Q: The target is a DUF6630 domain-containing protein: MTTPTLAADVTELLTLLTTGTLEPEELEAATEAVVLAVQDPDAYFEQYLNEEEHGWLRDCGASMTEVALTEAIQQELCRSDKADELYEQISEQFSDPLPAAPASCRYLHEYLRLLDDALQQRGPQPGGYELLEFGDSYSDELQVLLVFRKDTARLLELGQQFGIHVVRPLLS

The starting minibinder is: GREEFIKAFEKAFEKFLKKLRRIMKRRGVTDPKEQERLFEELYKGFLDRFLKRMDDKGISLFD

A: Nothing here is measured: the structures and the effects on binding are all computed predictions.

Q: The first round changes the binder at two places, Ile23Lys and Arg26Gln. What is the verdict?

A: Neutral, by prediction. Both sit in helix 1, and neither version of the binder has a reliable placement on the target, so there are no contacts to compare. The starting design remains the parent sequence, the best so far, on which the next change is made.

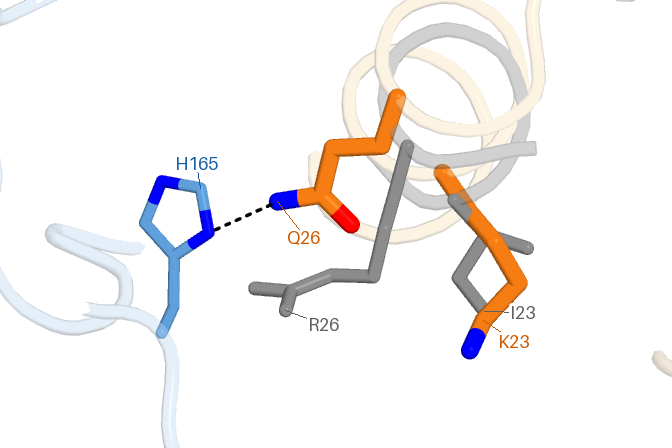
Ile23Lys and Arg26Gln near target His165, with the old binder laid onto the new pose, old side chains in gray, new ones in orange and target residues in blue. Each close-up shows one of several predicted models, with close polar atoms joined by dashes; only those that persist from model to model count as bonds in the text.

Q: How would you classify Arg22Tyr: enhancing, neutral or detrimental?

A: Detrimental to predicted affinity. An aromatic ring replaces a flexible, positive side chain in helix 1, but the binder's position is too uncertain to say why that hurts. The change is dropped.

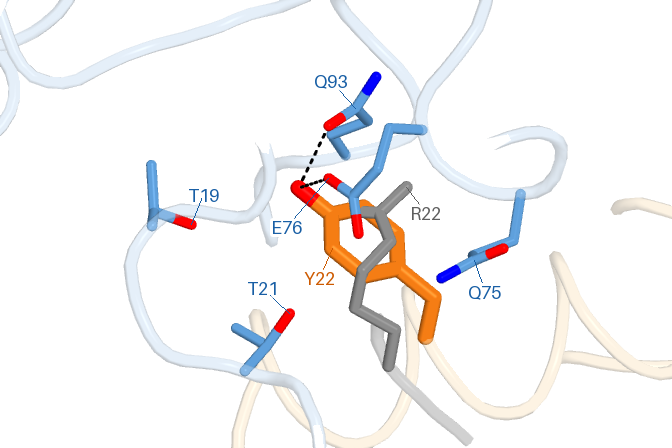
Arg22Tyr with target Thr21, Gln75, Glu76 and Gln93.

Q: Would Leu42Val with Arg49Met bind less well than the parent sequence?

A: No, it is expected to bind about as well. Shortening a hydrophobic side chain and removing a charge in helix 2 leaves the binding mode unresolved, and neither change is kept.

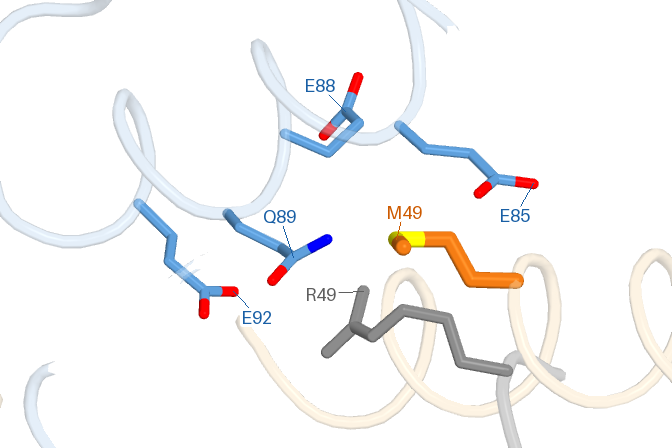
Arg49Met with target Glu85, Glu88, Gln89 and Glu92.

Q: Is Lys25Arg good or bad for binding?

A: Bad, in the prediction, so Lys25 stays. This helix 1 position keeps its charge while a broad guanidinium group replaces a compact amine. No trustworthy contacts explain the loss.

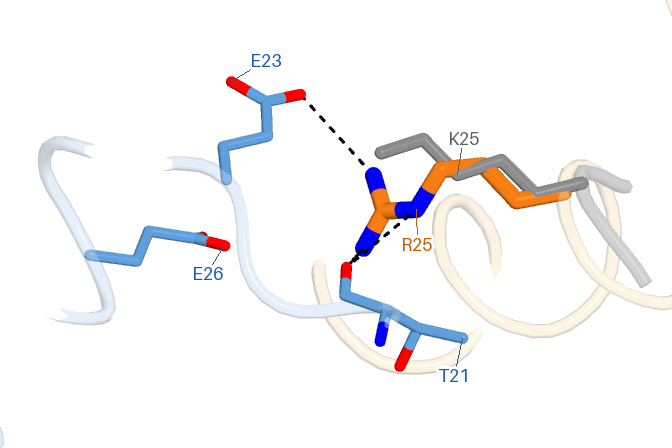
Lys25Arg with target Thr21, Glu23 and Glu26.

Q: Does Arg26Gln on its own improve on the parent sequence?

A: No, predicted binding declines, and the change is set aside. Glutamine can still form hydrogen bonds but has no charge. Since it is neutral alongside Ile23Lys, that lysine may make up for the lost charge, though there is no dependable structure to support the idea.

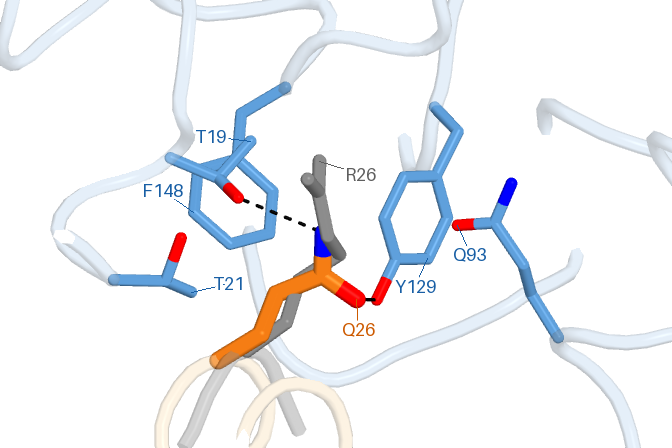
Arg26Gln with target Thr19, Thr21 and Gln93, the old binder laid onto the new pose.

Q: And the verdict on Arg26Tyr?

A: Predicted to be detrimental, so it is not kept. Like glutamine, tyrosine removes the positive charge, which hints that charge matters here. The docking is still uncertain.

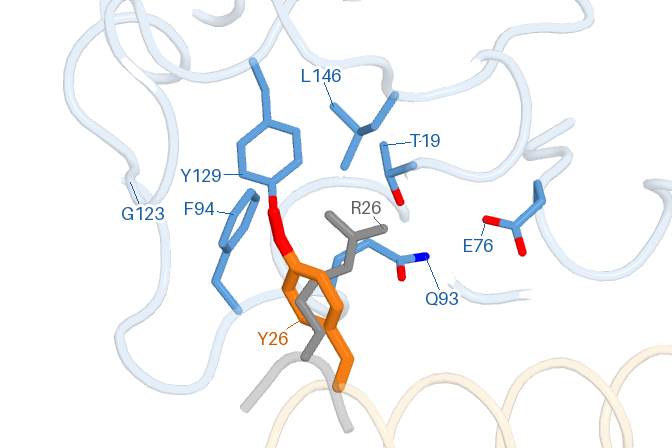
Arg26Tyr with target Thr19, Glu76, Gln93 and Phe94.

Q: Is Arg27Lys enhancing, neutral or detrimental?

A: Detrimental, as modelled, and Arg27 stays. The charge at this end of helix 1 is preserved, so arginine's reach or hydrogen bonding may be what counts, although neither version gives reliable contacts.

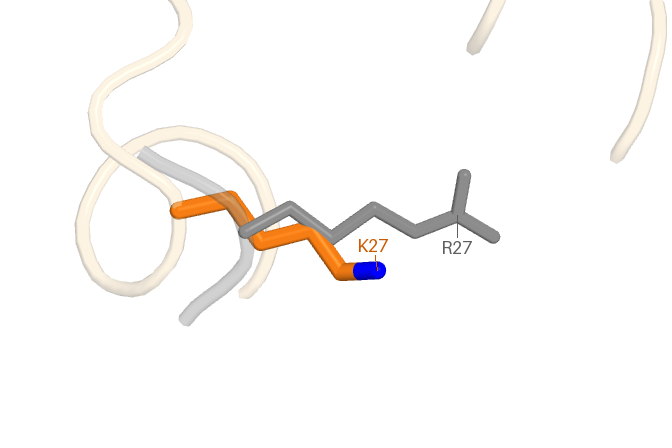
Arg27Lys, the old binder laid onto the new pose, with no target residue close enough to draw.

Q: Would Lys19Thr bind less well than the parent sequence?

A: Yes, less well by prediction, and it is discarded. Threonine is short, uncharged and less suited to a helix. With no settled placement for helix 1, any of these could be responsible.

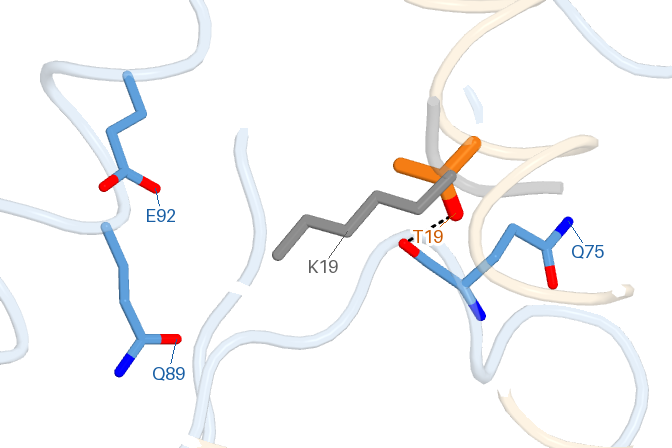
Lys19Thr with target Gln75, Gln89 and Glu92.

Q: Good or bad: Lys15Arg together with Ile23Lys?

A: Bad for computed binding, so neither is carried forward. One change swaps positive groups on helix 1, and the other puts a charge in place of a hydrophobic side chain. Their effects cannot be separated, and the interface remains undefined.

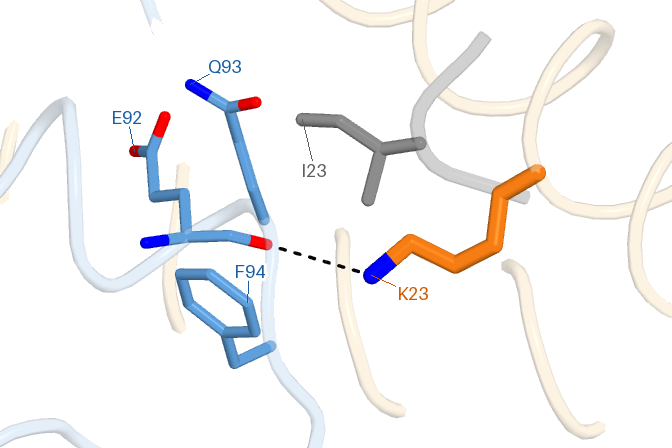
Ile23Lys with target Glu92, Gln93 and Phe94.

Q: Compared with the parent sequence, does Arg22Lys bind better?

A: No, predicted binding is on a par. Either positive side chain seems tolerated, but neither settles the binder on the target. The parent sequence is unchanged.

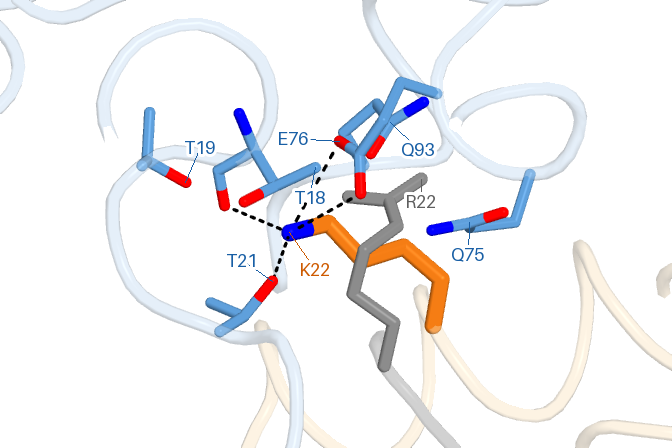
Arg22Lys with target Thr21, Gln75, Glu76 and Gln93.

Q: What is the verdict on Lys18Tyr?

A: Detrimental, the prediction says, and Lys18 stays. Helix 1 trades a charge for a bulky ring, with no credible contacts to account for the result.

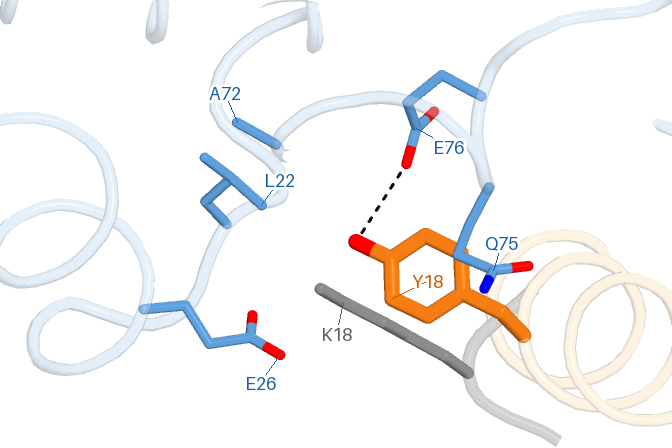
Lys18Tyr with target Leu22, Glu26 and Gln75.

Q: How do you classify Lys19Arg?

A: Enhancing for predicted affinity, and the binder now takes a well-defined position. From helix 1, Arg19 forms a salt bridge with target Glu92 and hydrogen bonds to the backbone of target Gln75, Leu77 and Gln89. A guanidinium group spreads its hydrogen bond donors over a wide, flat edge, which probably lets it link these sites as neither lysine nor threonine can. This variant becomes the parent sequence.

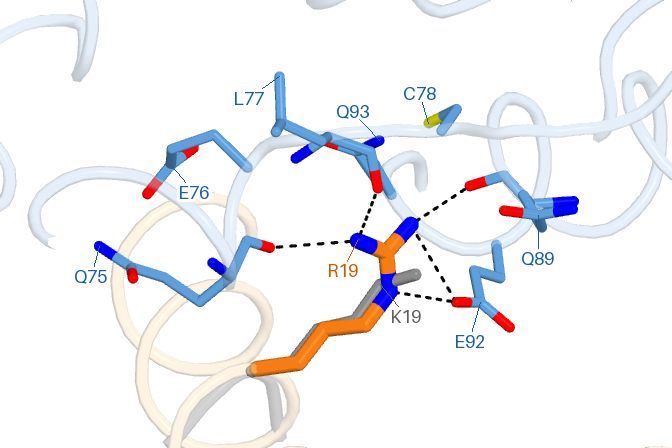
Lys19Arg with target Gln75, Leu77, Gln89 and Glu92.

Q: Would Asp56Glu bind less well than this new parent sequence?

A: No, about as well, as modelled. Neither acidic side chain makes lasting contact with the target from this spot on helix 2, so the extra length probably has nothing to act on. Asp56 stays.

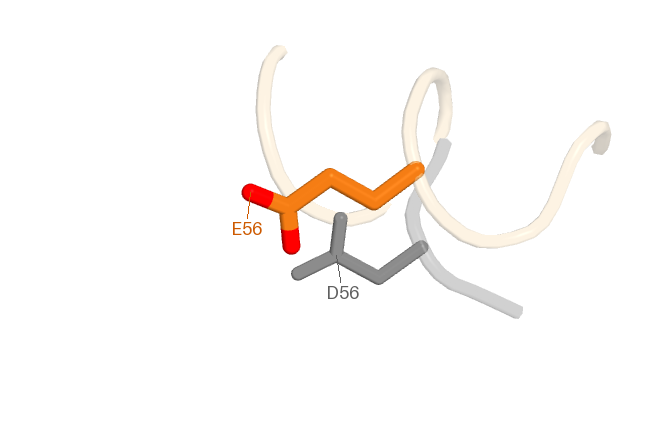
Asp56Glu, with no target residue near enough to show.

Q: Are Arg26His and Arg27Trp together good or bad?

A: Very bad for predicted binding, and both are rejected. In the parent sequence, Arg26 hydrogen bonds to target Thr19 and Gln93. Binder Arg27 hydrogen bonds to the backbone of target Glu92 and Phe94 and lies against Phe94 and Ser95. With the rings in their place, the binder no longer docks convincingly. Losing long, positive hydrogen bond donors is a plausible cause, but the blame cannot be assigned to either change alone.

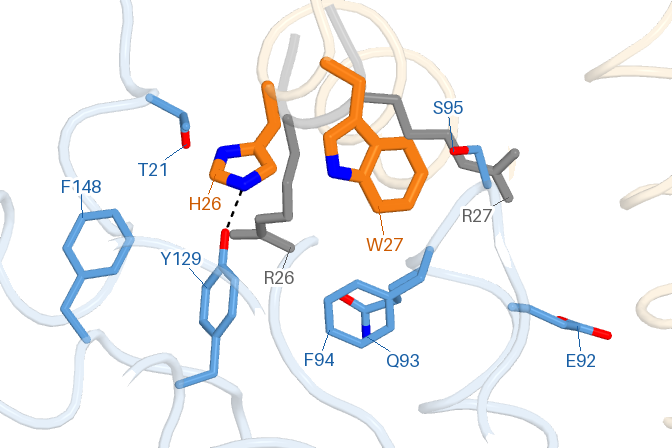
Arg26His and Arg27Trp with target Glu92, Gln93, Phe94 and Ser95.

Q: Does Arg26Lys with Lys52Arg improve on the parent sequence?

A: Yes, predicted binding improves, and both are carried forward. Binder Lys26 gives up the hydrogen bond to target Thr19, keeps the one to Gln93 and adds a salt bridge with Glu76. On helix 2, Arg52 retains lysine's salt bridge with target Glu85, adds one with Asp81 and rests against Lys82.

Elsewhere, binder Arg49 settles against target Glu85 and Gln89, while binder Lys15 loses its hydrogen bond to target Gln74. Better pairing with the target's acidic residues may explain the gain, but either change could be the source.

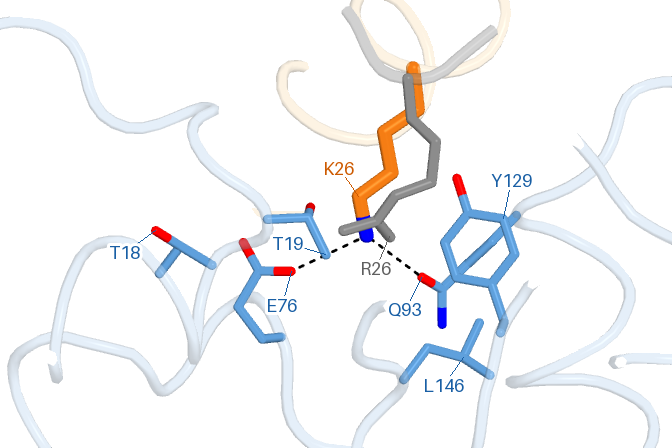
Arg26Lys with target Thr19, Glu76 and Gln93.

Q: Your verdict on Arg22Met?

A: Beneficial, by prediction, and it joins the parent sequence. Arg22 hydrogen bonds to target Thr21 and touches both Thr21 and Gln75. Methionine loses that bond but extends the packing to target Glu76 and Gln93. A slim, flexible, nonpolar chain may fit against the carbon portions of these polar residues better than arginine, lysine or a rigid tyrosine ring.

Binder Arg21 also gains a salt bridge with target Glu26, while Arg19 loses its bond to the target's Leu77 backbone and Arg49 loses its recent packing.

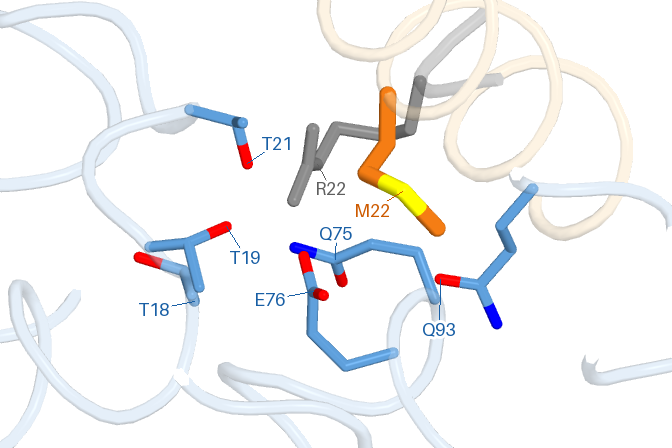
Arg22Met with target Thr21, Gln75, Glu76 and Gln93.

Q: Is Lys15Tyr enhancing, neutral or detrimental?

A: Neutral for computed affinity, so Lys15 stays. Tyrosine keeps the contact with target Gln74 and adds a hydrogen bond to Glu71. However, binder Lys26 loses its salt bridge with target Glu76, and the bridge to target Glu53 passes from binder Lys11 to Lys7. The gains and losses may simply cancel.

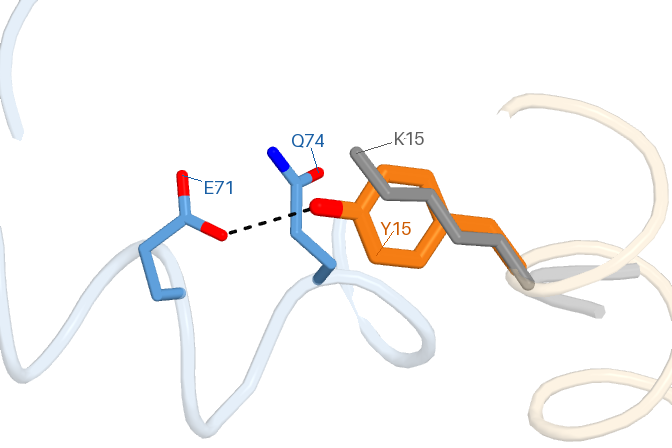
Lys15Tyr with target Glu71 and Gln74.

Q: Would Asp48Arg bind less well than the parent sequence?

A: No, it is predicted to bind better, and it is kept. Asp48, on helix 2, has no stable partner on the target, whereas arginine reaches Glu88 to form a salt bridge. Reversing the charge probably suits this acidic stretch of target helix. Binder Lys25 also comes to rest against target Glu23, and Arg49 regains its packing with target Glu85 and Gln89.

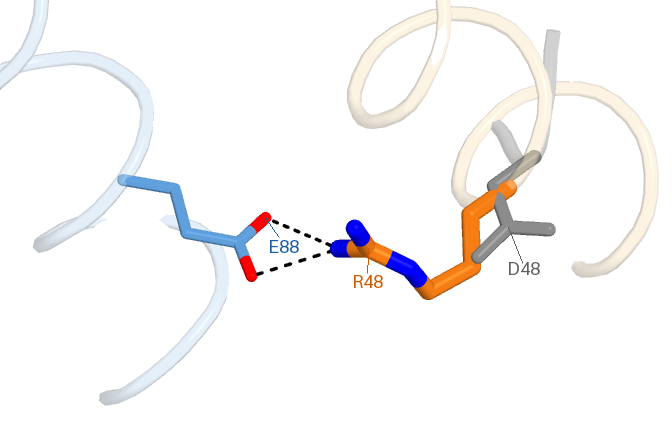
Asp48Arg with target Glu88.

Q: Good or bad for binding: Ile23Tyr?

A: Bad, with a large predicted loss, so Ile23 stays. Isoleucine nestles against target Glu92 and Gln93, while the tyrosine variant has no reliable placement. The larger ring may crowd the site where binder Arg19 and Arg27 also meet the target.

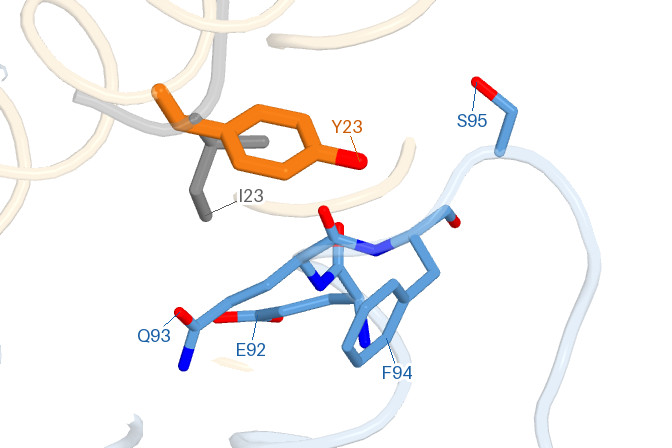
Ile23Tyr with target Glu92, Gln93, Phe94 and Ser95, the variant laid onto the earlier design's pose.

Q: Which design comes out best overall?

A: The one carrying Lys19Arg, Arg22Met, Arg26Lys, Asp48Arg and Lys52Arg. It is predicted to bind far better than the start, with a confidently modelled interface.

Its sequence is: GREEFIKAFEKAFEKFLKRLRMIMKKRGVTDPKEQERLFEELYKGFLRRFLRRMDDKGISLFD

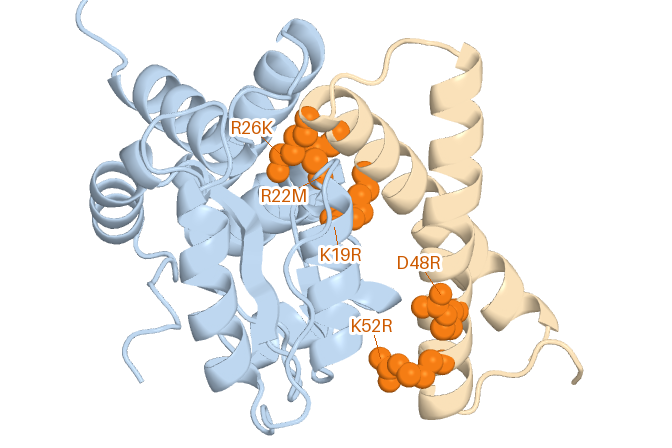
The final complex, with the target in pale blue, the binder in pale orange and the side chains that differ from the start as orange spheres.

Q: So what does this target want from a binder?

A: The predictions favor long, positive side chains that reach its acidic residues and exposed backbone. On helix 1, they favor arginine at 19, tying target Glu92 to the nearby backbone, and arginine at 27, bonding to the backbone of Glu92. Binder Lys11, Arg21 and Lys25 pair with target Glu53, Glu26 and Glu23 respectively, and a positive hydrogen bond donor at 26 meets target Gln93. Among these charges, modestly sized nonpolar side chains supply packing: Met22 against target Gln75 and Glu76, and Ile23 against target Glu92 and Gln93.

On helix 2, the favored design sets Leu42 against target Glu92 and presents arginines at 48, 49, 52 and 53 to target Glu85, Glu88 and Glu141. Of these, only Arg48 is supported by a change made on its own.

The predictions disfavor tyrosine at binder positions 18, 22, 26 and especially 23, the pairing of His26 with Trp27, and simply removing the charge at 19 or 26. They also caution against treating lysine and arginine as interchangeable: positions 19 and 27 fare better with arginine, and position 25 with lysine.